Editing a minibinder against phosphoribosylpyrophosphate synthetase

The target is a phosphoribosylpyrophosphate synthetase from Flavobacteriaceae, possibly just one domain of it. The binder is a helical protein of 75 residues.

Target sequence: MNYDTLSEAVTDLQKRGYIEDHNLQSDCIECKSLDYKMYIDQFEIDEMHRFEGASNPDDSSILFAISSDSFKLKGLLVDAYGAYADPLNIEMIQKLKYKALS

Starting binder: QSLSQSSKTLLAILMAIFAVKNGEDDDAVEEALEFAKRFGNPKSMKKILKHLSKSKSGKPTRKLVALFRKVIKKQ

Predicted starting complex, target first:
Amino acid sequence: MNYDTLSEAVTDLQKRGYIEDHNLQSDCIECKSLDYKMYIDQFEIDEMHRFEGASNPDDSSILFAISSDSFKLKGLLVDAYGAYADPLNIEMIQKLKYKALS
Amino acid sequence: QSLSQSSKTLLAILMAIFAVKNGEDDDAVEEALEFAKRFGNPKSMKKILKHLSKSKSGKPTRKLVALFRKVIKKQ
Repeated sequence: MNYDTLSEAVTDLQKRGYIEDHNLQSDCIECKSLDYKMYIDQFEIDEMHRFEGASNPDDSSILFAISSDSFKLKGLLVDAYGAYADPLNIEMIQKLKYKALS
Repeated sequence: QSLSQSSKTLLAILMAIFAVKNGEDDDAVEEALEFAKRFGNPKSMKKILKHLSKSKSGKPTRKLVALFRKVIKKQ
């Protein structure tokens, strides 16, 4: 675990070349500024970082550092979802967080 | 229409991909995929599997595809 906050991670990853910003869609990730979509076979996940809300774990955010040889780019994917998130999503995230981080 | 609901399916699958890459056991990965199936749209799940199957071959990728197919067939 290398970062205390999402902002710290984003800043450091951008310095390491993860410049493009992506949005999560139902079956792909999207960069609106450069008008492209990438499907799961078109990128790799280099790093995954999780950040809990200060007073409420349901305000968790997750950050992926991704790279694509075919698109010749590196970028970030952030998904922050709050108190209305499905409780089972939180349970799944905790299971993978425990195993992936340990 | 809610992106938060349907995008959680892809989110769970991305976490499963990272877990496989880092050597997590099959049971943990399968549980994550079962979770994605429970809350995902079946068309989105199959479309994601189709794209994943086109990925460059590697032991982690083939393992993930096999587990993914197993989870989908349980329906």

The target's site spans strand residues such as Ile45, Met48, Ile62 and Phe64, loops containing Leu24, Ile40 and Asp41, and a helical stretch from Leu88 to Ala100. Every structure and verdict here is computed, and no affinity is measured.

Each variant is built on the current lead, initially the starting binder, and compared with it. Edited residues always belong to the binder, and the partners they touch to the target.

Variant 1. What do Ser7Phe, Lys8Leu and Met15Val do together? In the first helix, Ser7 touches target Leu24, Lys8 touches Asn89, and Met15 lies against Ile62, Ile93 and Leu96.

Prediction: The variant underperforms badly in silico and has no reliable pose. Phenylalanine may be too bulky at position 7, but the three edits cannot be separated.

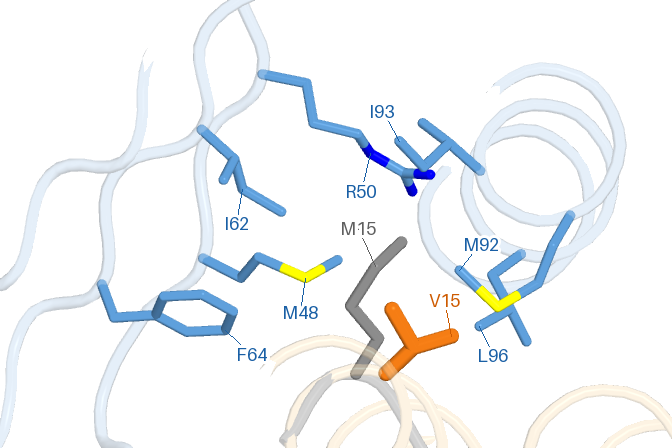
Met15Val overlaid on the earlier pose near Ile62, Ile93 and Leu96, with the old side chain gray, the new one orange and target residues blue. Only one of the repeated predictions is pictured each time, with dashes for its possible hydrogen bonds; some don't hold up in repeat predictions, and the text doesn't count them.

Variant 2. How do Leu11Arg, Leu14Val and Ser55Asp fare? Leu11 meets target Ile62, Phe64 and Tyr81; Leu14 meets Ile40, Phe43, Ile45 and Phe64; Ser55, in a loop, touches Asp41.

Prediction: The calculation strongly disfavors them, and placement becomes uncertain. Plausible costs are a charge among hydrophobic residues, shorter reach at position 14 and repulsion from target Asp41.

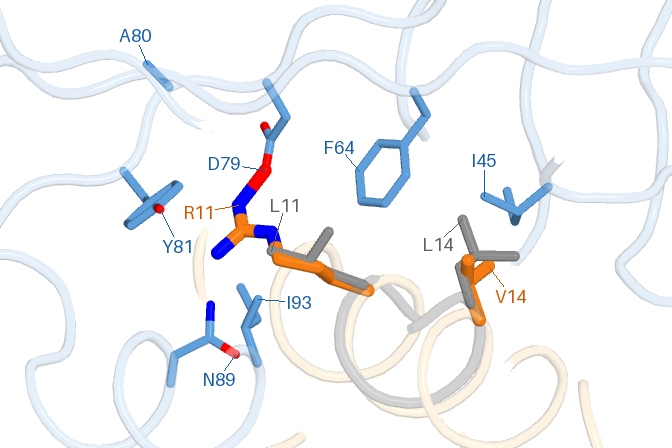
Leu11Arg and Leu14Val with target Ile45, Phe64 and Tyr81.

Variant 3. What follows from Ser7Ala, Ile13Thr and Leu52Ile? Ser7 rests on target Leu24, Ile13 grazes Ile40, and Leu52, in the third helix, sits against Ile40.

Prediction: Computed affinity holds about steady, and the edits are not kept. Ala7 still touches target Leu24, while Thr13 and Ile52 both meet Ile40, suggesting room for modest substitutions.

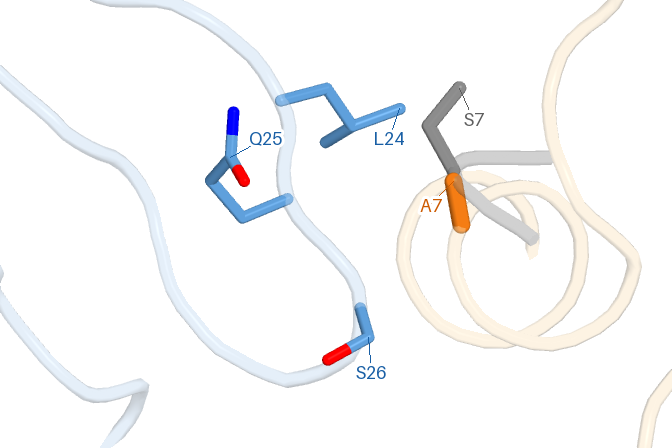
Ser7Ala beside target Leu24, Gln25 and Ser26.

Variant 4. What about Leu11Asp, Asp25Ile and Ser44Glu? Leu11 lies on target Ile62, Phe64 and Tyr81, the loop residue Asp25 forms a salt bridge with Lys99, and Ser44 brushes Ser26.

Prediction: Expected affinity decreases sharply, with no trustworthy pose. Burying a carboxylate at position 11 is a likely cost, though isoleucine also cannot keep the salt bridge.

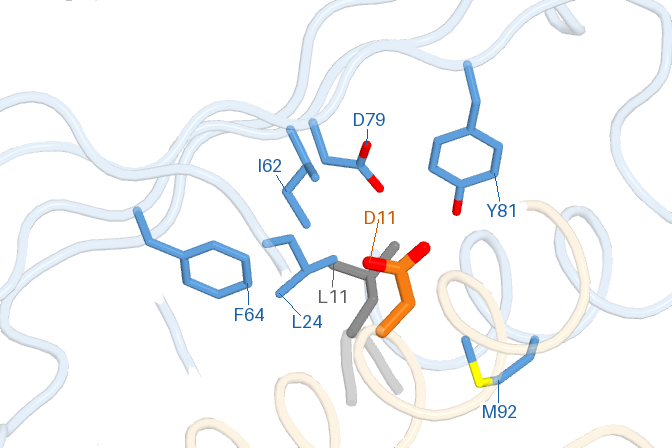
Leu11Asp overlaid on the earlier pose near target Ile62, Phe64 and Tyr81.

Variant 5. Where do Lys21Tyr, Glu24Tyr and Glu31Trp take the design? Lys21 hydrogen-bonds to the backbone of target Ile45. Glu24 touches Lys99 and bonds to the backbone of Ala100, while Glu31, in the second helix, pairs with Lys95.

Prediction: This variant is heavily disfavored by the calculation and cannot be placed with confidence. Large rings probably substitute poorly for this set of flexible, charged side chains.

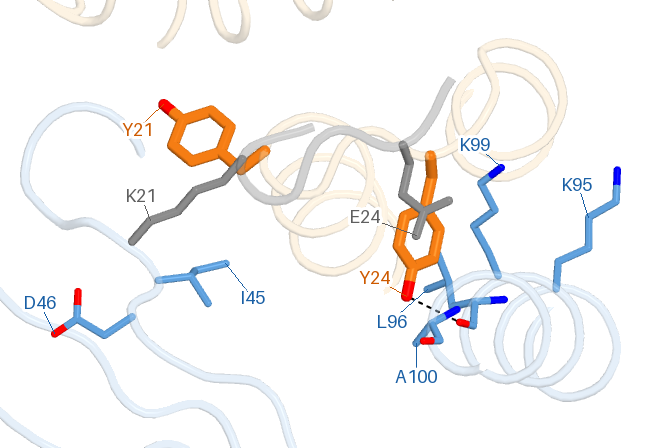
Glu24Tyr and Lys21Tyr with target Ile45, Asp46, Lys99 and Ala100.

Variant 6. What does His51Arg do alone? His51, in the third helix, lies against target Tyr39 and hydrogen-bonds to Asp41.

Prediction: The calculation has no real preference, so the current lead stays. Arg51 keeps the Tyr39 contact and forms a salt bridge with Asp41. Exchanging one polar interaction for another may gain little.

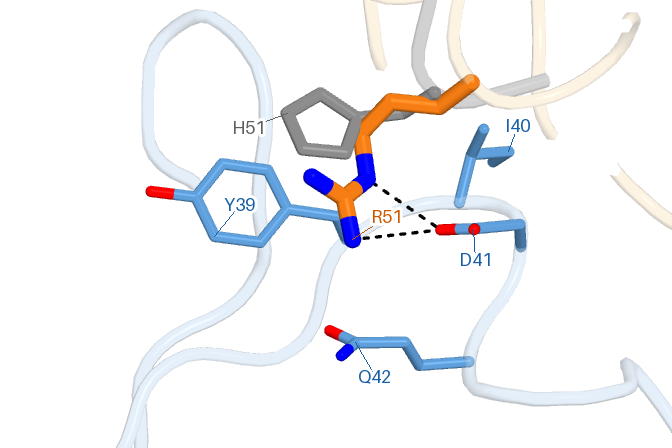
His51Arg beside target Tyr39 and Asp41.

Variant 7. How do Met15Thr, Lys47Gln and Lys56Asn compare? Met15 contacts target Ile62, Ile93 and Leu96. Lys47 touches Tyr39 and pairs with Asp27, while Lys56 has no lasting partner.

Prediction: Modelled affinity is essentially unchanged, and the edits are set aside. Thr15 touches target Met48 instead, and Gln47 stays against Asp27 without a salt bridge. Neither the long methionine nor that charge pair appears essential.

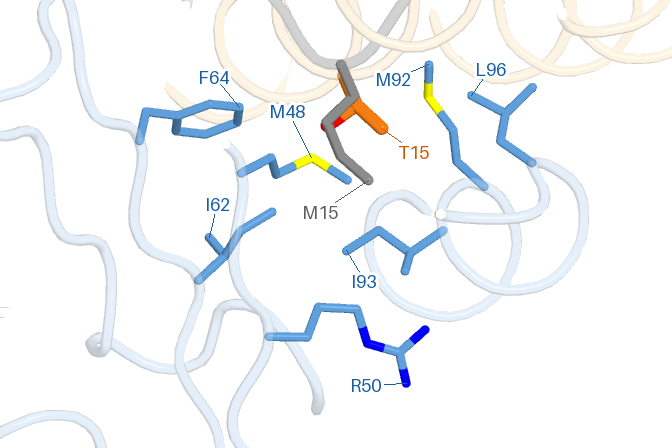
Met15Thr among target Met48, Ile62, Ile93 and Leu96.

Variant 8. What happens with Gln1Ser, Ala12Tyr and His51Arg? Gln1 has no steady partner, Ala12 touches target Met92, and His51 meets Tyr39 and Asp41.

Prediction: The variant outperforms in silico and becomes the current lead, carrying all three edits forward. Tyr12 lies against target Met92 and Asn89 and hydrogen-bonds to the latter, Arg51 pairs with Asp41, and Ser1 stays free. Since His51Arg alone is neutral, tyrosine's added reach is a plausible explanation, though it is not tested separately.

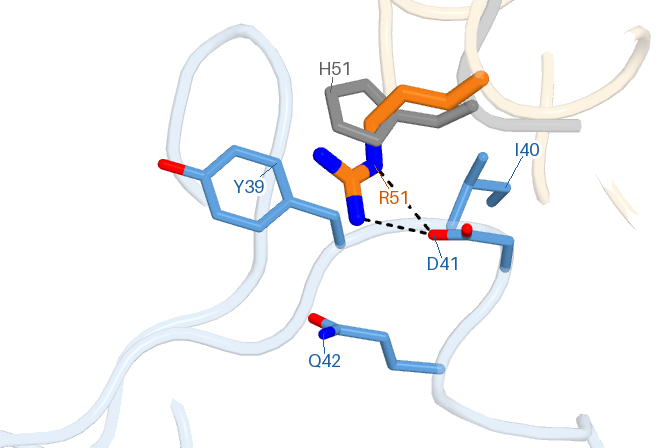
His51Arg with target Tyr39, Ile40 and Asp41.

Variant 9. What comes of Leu14Thr, Met15His and Glu31Gln? Leu14 sits on target Phe43, Ile45 and Phe64; Met15 on Ile62, Met92, Ile93 and Leu96; and Glu31 pairs with Lys95.

Prediction: Computed affinity decreases steeply, and no dependable pose emerges. Position 15 has already accepted a polar residue, so the shorter, polar Thr14 is a suspect, although histidine's shape or the missing charge at position 31 could contribute.

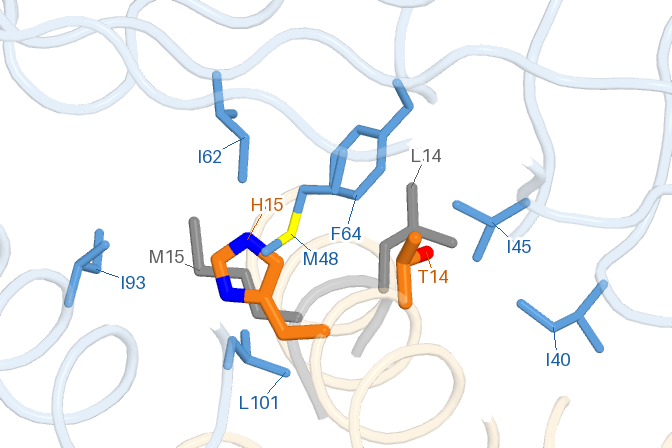
Met15His and Leu14Thr near target Ile45, Ile62 and Phe64.

Variant 10. What is the effect of Ser7Gln alone? In the current lead, Ser7 only skims target Leu24 and Gln25.

Prediction: The edit is favored by the calculation and joins the current lead. Gln7 rests against target Leu24 and hydrogen-bonds to its backbone, and binder Leu11 regains contact with Ile62. The longer amide probably reaches a backbone group that serine and alanine cannot.

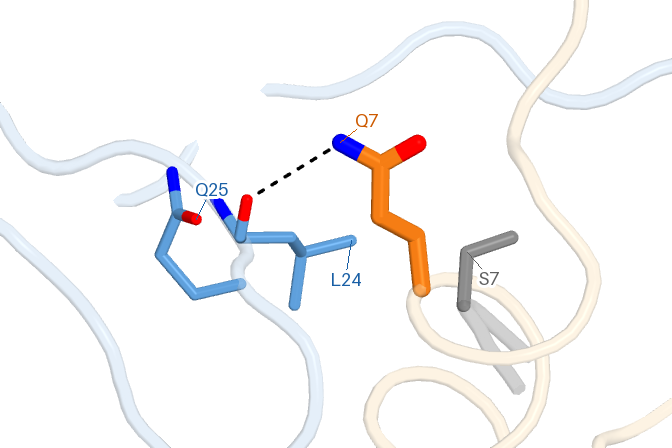
Ser7Gln beside target Leu24 and Gln25.

Variant 11. How do Gln5Arg, Lys8Ile and Ala19Tyr perform? Gln5 lacks a steady partner, Lys8 now forms a salt bridge with target Asp86, and Ala19 just reaches Leu96.

Prediction: Modelled affinity increases, and all three edits pass into the current lead. Tyr19 lies against target Met48 and Ala100 and hydrogen-bonds to Arg50 and the backbone of Leu96. Arg5 and Ile8 make no lasting contacts, so tyrosine's ring and hydroxyl offer the likeliest reason, without proof.

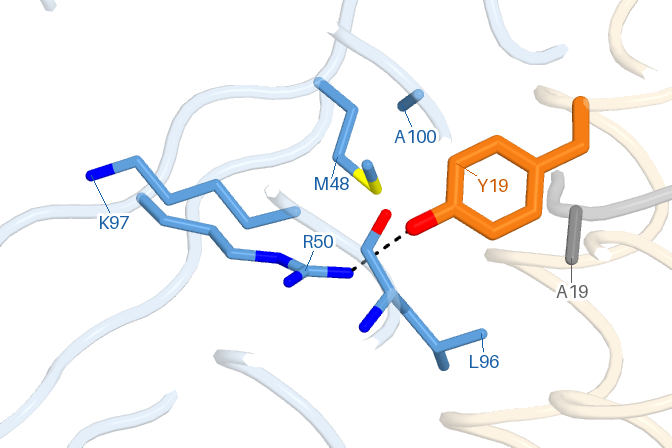
Ala19Tyr among target Met48, Arg50, Leu96 and Ala100.

Variant 12. What results from Leu10Phe, Leu14Asp and Leu52Ala? Leu10 touches target Leu24 and Cys28, Leu14 covers Phe43, Ile45 and Phe64, and Leu52 meets Ile40.

Prediction: The calculation disfavors this variant by a wide margin and finds no convincing pose. Aspartate is a poor chemical match for that hydrophobic patch, and the size changes at positions 10 and 52 may add to the cost.

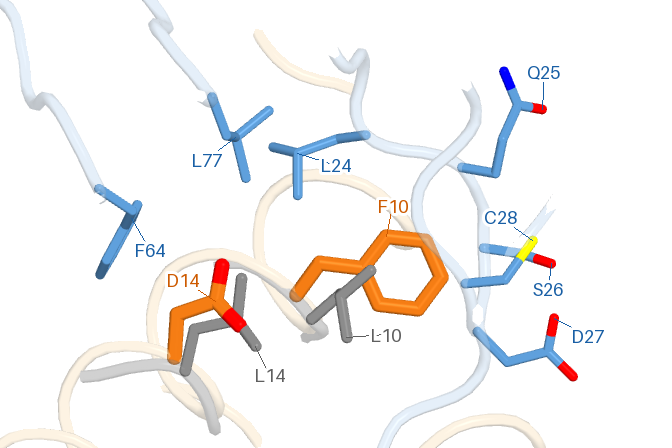
Leu14Asp and Leu10Phe overlaid on the earlier pose near target Leu24, Cys28 and Phe64.

Variant 13. What do Ser1Asn, Phe18Leu and Lys21Glu bring? Ser1 is free, and Phe18 lies along target Ile45, Glu47 and Met48. Lys21 bonds to the backbone of Ile45 and pairs with Asp46.

Prediction: A large decrease in expected affinity follows. Asn1 grazes target Ala80, Leu18 loses Glu47, and Glu21 makes neither of lysine's bonds. Binder Met15 and Tyr19 also lose target Met48. Charge reversal near Asp46 and the smaller side chain at position 18 could both matter.

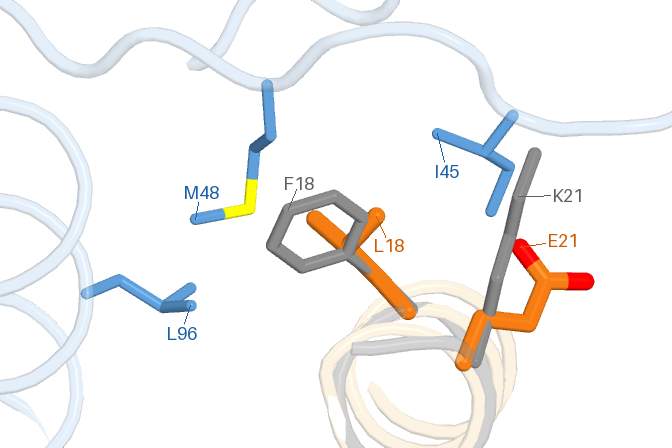
Phe18Leu and Lys21Glu near target Ile45 and Met48, with the old binder overlaid on the new pose.

Variant 14. How does the design respond to Ser6Arg, Leu10Glu and Ile17Thr? Ser6 touches target Ser26, Leu10 meets Leu24 and Cys28, and Ile17 rests on Ile40.

Prediction: It underperforms severely in silico. Arg6 keeps target Ser26, but Glu10 lies against Asp27 as well as Leu24 and Cys28, and Thr17 only brushes Ile40 and Ile45. Like-charge repulsion and reduced hydrophobic contact are reasonable explanations.

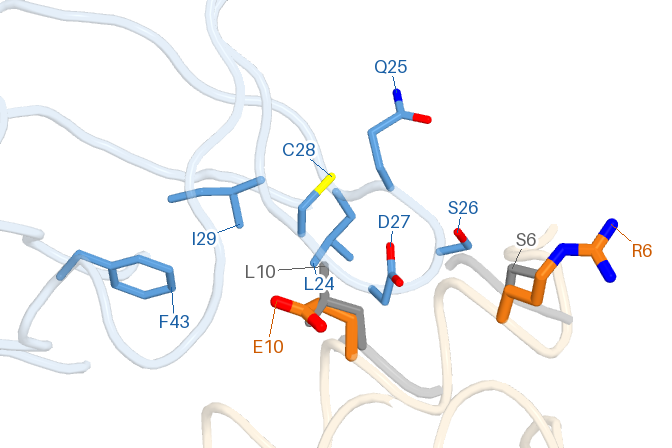
Leu10Glu and Ser6Arg beside target Leu24, Ser26, Asp27 and Cys28.

Variant 15. What does Ser6Gln do by itself? Ser6, early in the first helix, touches target Ser26.

Prediction: The variant roughly ties in silico and is not adopted. Gln6 touches the same residue and adds no hydrogen bond, which may be why the extra length brings nothing.

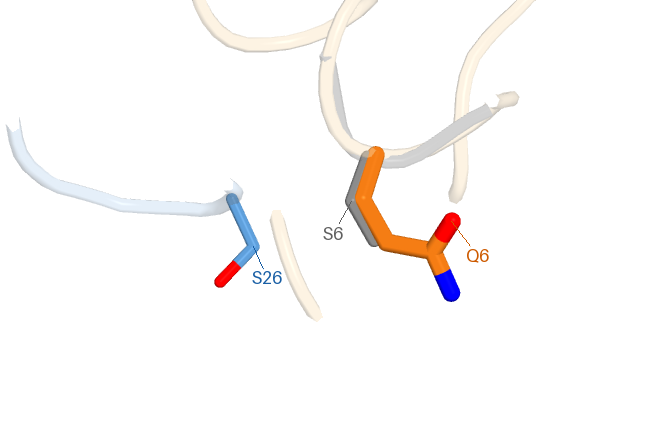
Ser6Gln beside target Ser26.

Variant 16. What about Ile8Leu, Leu14Ala and Ala28Leu? Ile8 has no regular partner, Leu14 contacts target Phe43, Ile45 and Phe64, and Ala28 touches Lys99.

Prediction: Computed affinity decreases greatly. Leu8 skims target Asn89 and Leu28 keeps Lys99, but Ala14 retains only a faint touch on Ile45. An unfilled hydrophobic space would fit the other results at position 14.

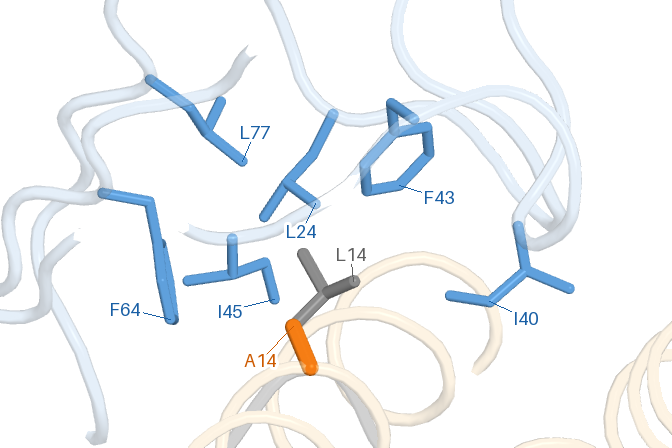
Leu14Ala with target Phe43, Ile45 and Phe64.

Variant 17. How do Tyr12Trp, Glu24Met and Phe35His fare? Tyr12 now lies on target Leu96, Glu24 grazes Lys99 and Ala100, and Phe35 meets Asn89 and Met92.

Prediction: The calculation rates it about level, and the current lead remains. Trp12 touches target Ala85, Met24 reaches Leu96, and His35 brushes Tyr84, while binder Glu31 loses its packing against Lys95 and Lys99. The contacts do not explain why so much rearrangement matters so little.

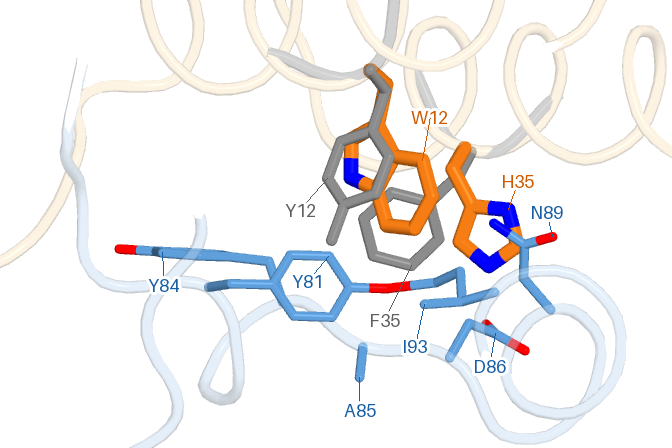
Tyr12Trp and Phe35His near target Tyr84, Ala85 and Asn89, with the old binder overlaid on the new pose.

Variant 18. What follows from Gln7Trp, Phe35Leu and Arg51Leu? Gln7 touches target Leu24, and Phe35 meets Asn89 and Met92. Arg51 lies along Tyr39 and Ile40 and pairs with Asp41.

Prediction: The variant underperforms in silico and is dropped. Trp7 contacts target Leu24 and Asp79, Leu35 meets Met92 and Leu96, and Leu51 keeps Tyr39 and Ile40 but loses Asp41. The added hydrophobic surface may not make up for removing polar groups at positions 7 and 51.

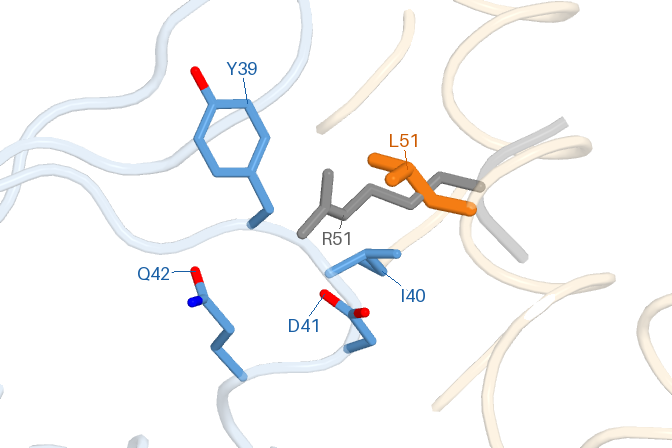
Arg51Leu beside target Tyr39, Ile40 and Asp41.

The best design overall is variant 11, which carries Gln1Ser, Gln5Arg, Ser7Gln, Lys8Ile, Ala12Tyr, Ala19Tyr and His51Arg. The calculation strongly favors it over the start and models its interface with confidence.

Final binder: SSLSRSQITLLYILMAIFYVKNGEDDDAVEEALEFAKRFGNPKSMKKILKRLSKSKSGKPTRKLVALFRKVIKKQ

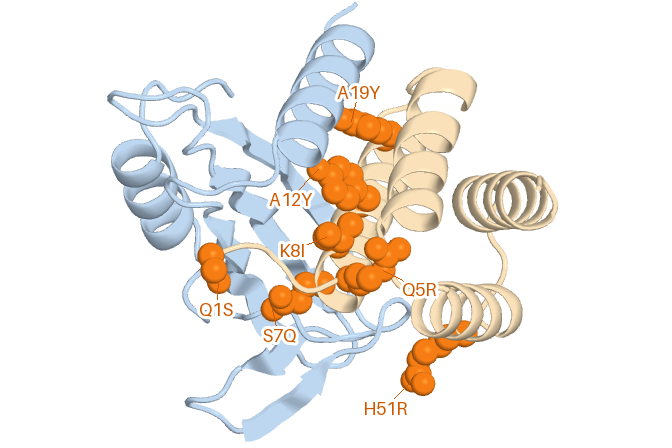
The final complex, with the target pale blue, the binder pale orange and side chains that differ from the start as orange spheres.

What does this target want from a binder? The predictions favor a hydrophobic face on the first helix: Leu10 against target Leu24 and Cys28, Leu11 and Leu14 around Phe64, Ile17 on Ile40, and Phe18 along Ile45 and Met48. Every variant replacing Leu10, Leu11 or Leu14 fares far worse, though always with other edits present.

Around that face, the predictions favor side chains that reach polar partners. Glutamine at binder position 7, beside target Leu24, is the only gain isolated by a single edit. Tyrosines at 12 and 19 accompany gains, though tryptophan also appears acceptable at 12. Lys21 complements target Asp46, Glu31 complements Lys95 and Lys99, and either histidine or arginine at 51 suits Asp41. Positions 13, 15, 24 and 47 tolerate some change.

The predictions argue against charges at binder positions 10, 11 and 14, a smaller residue at 14, large rings at 7, and acidic side chains facing the target's aspartates.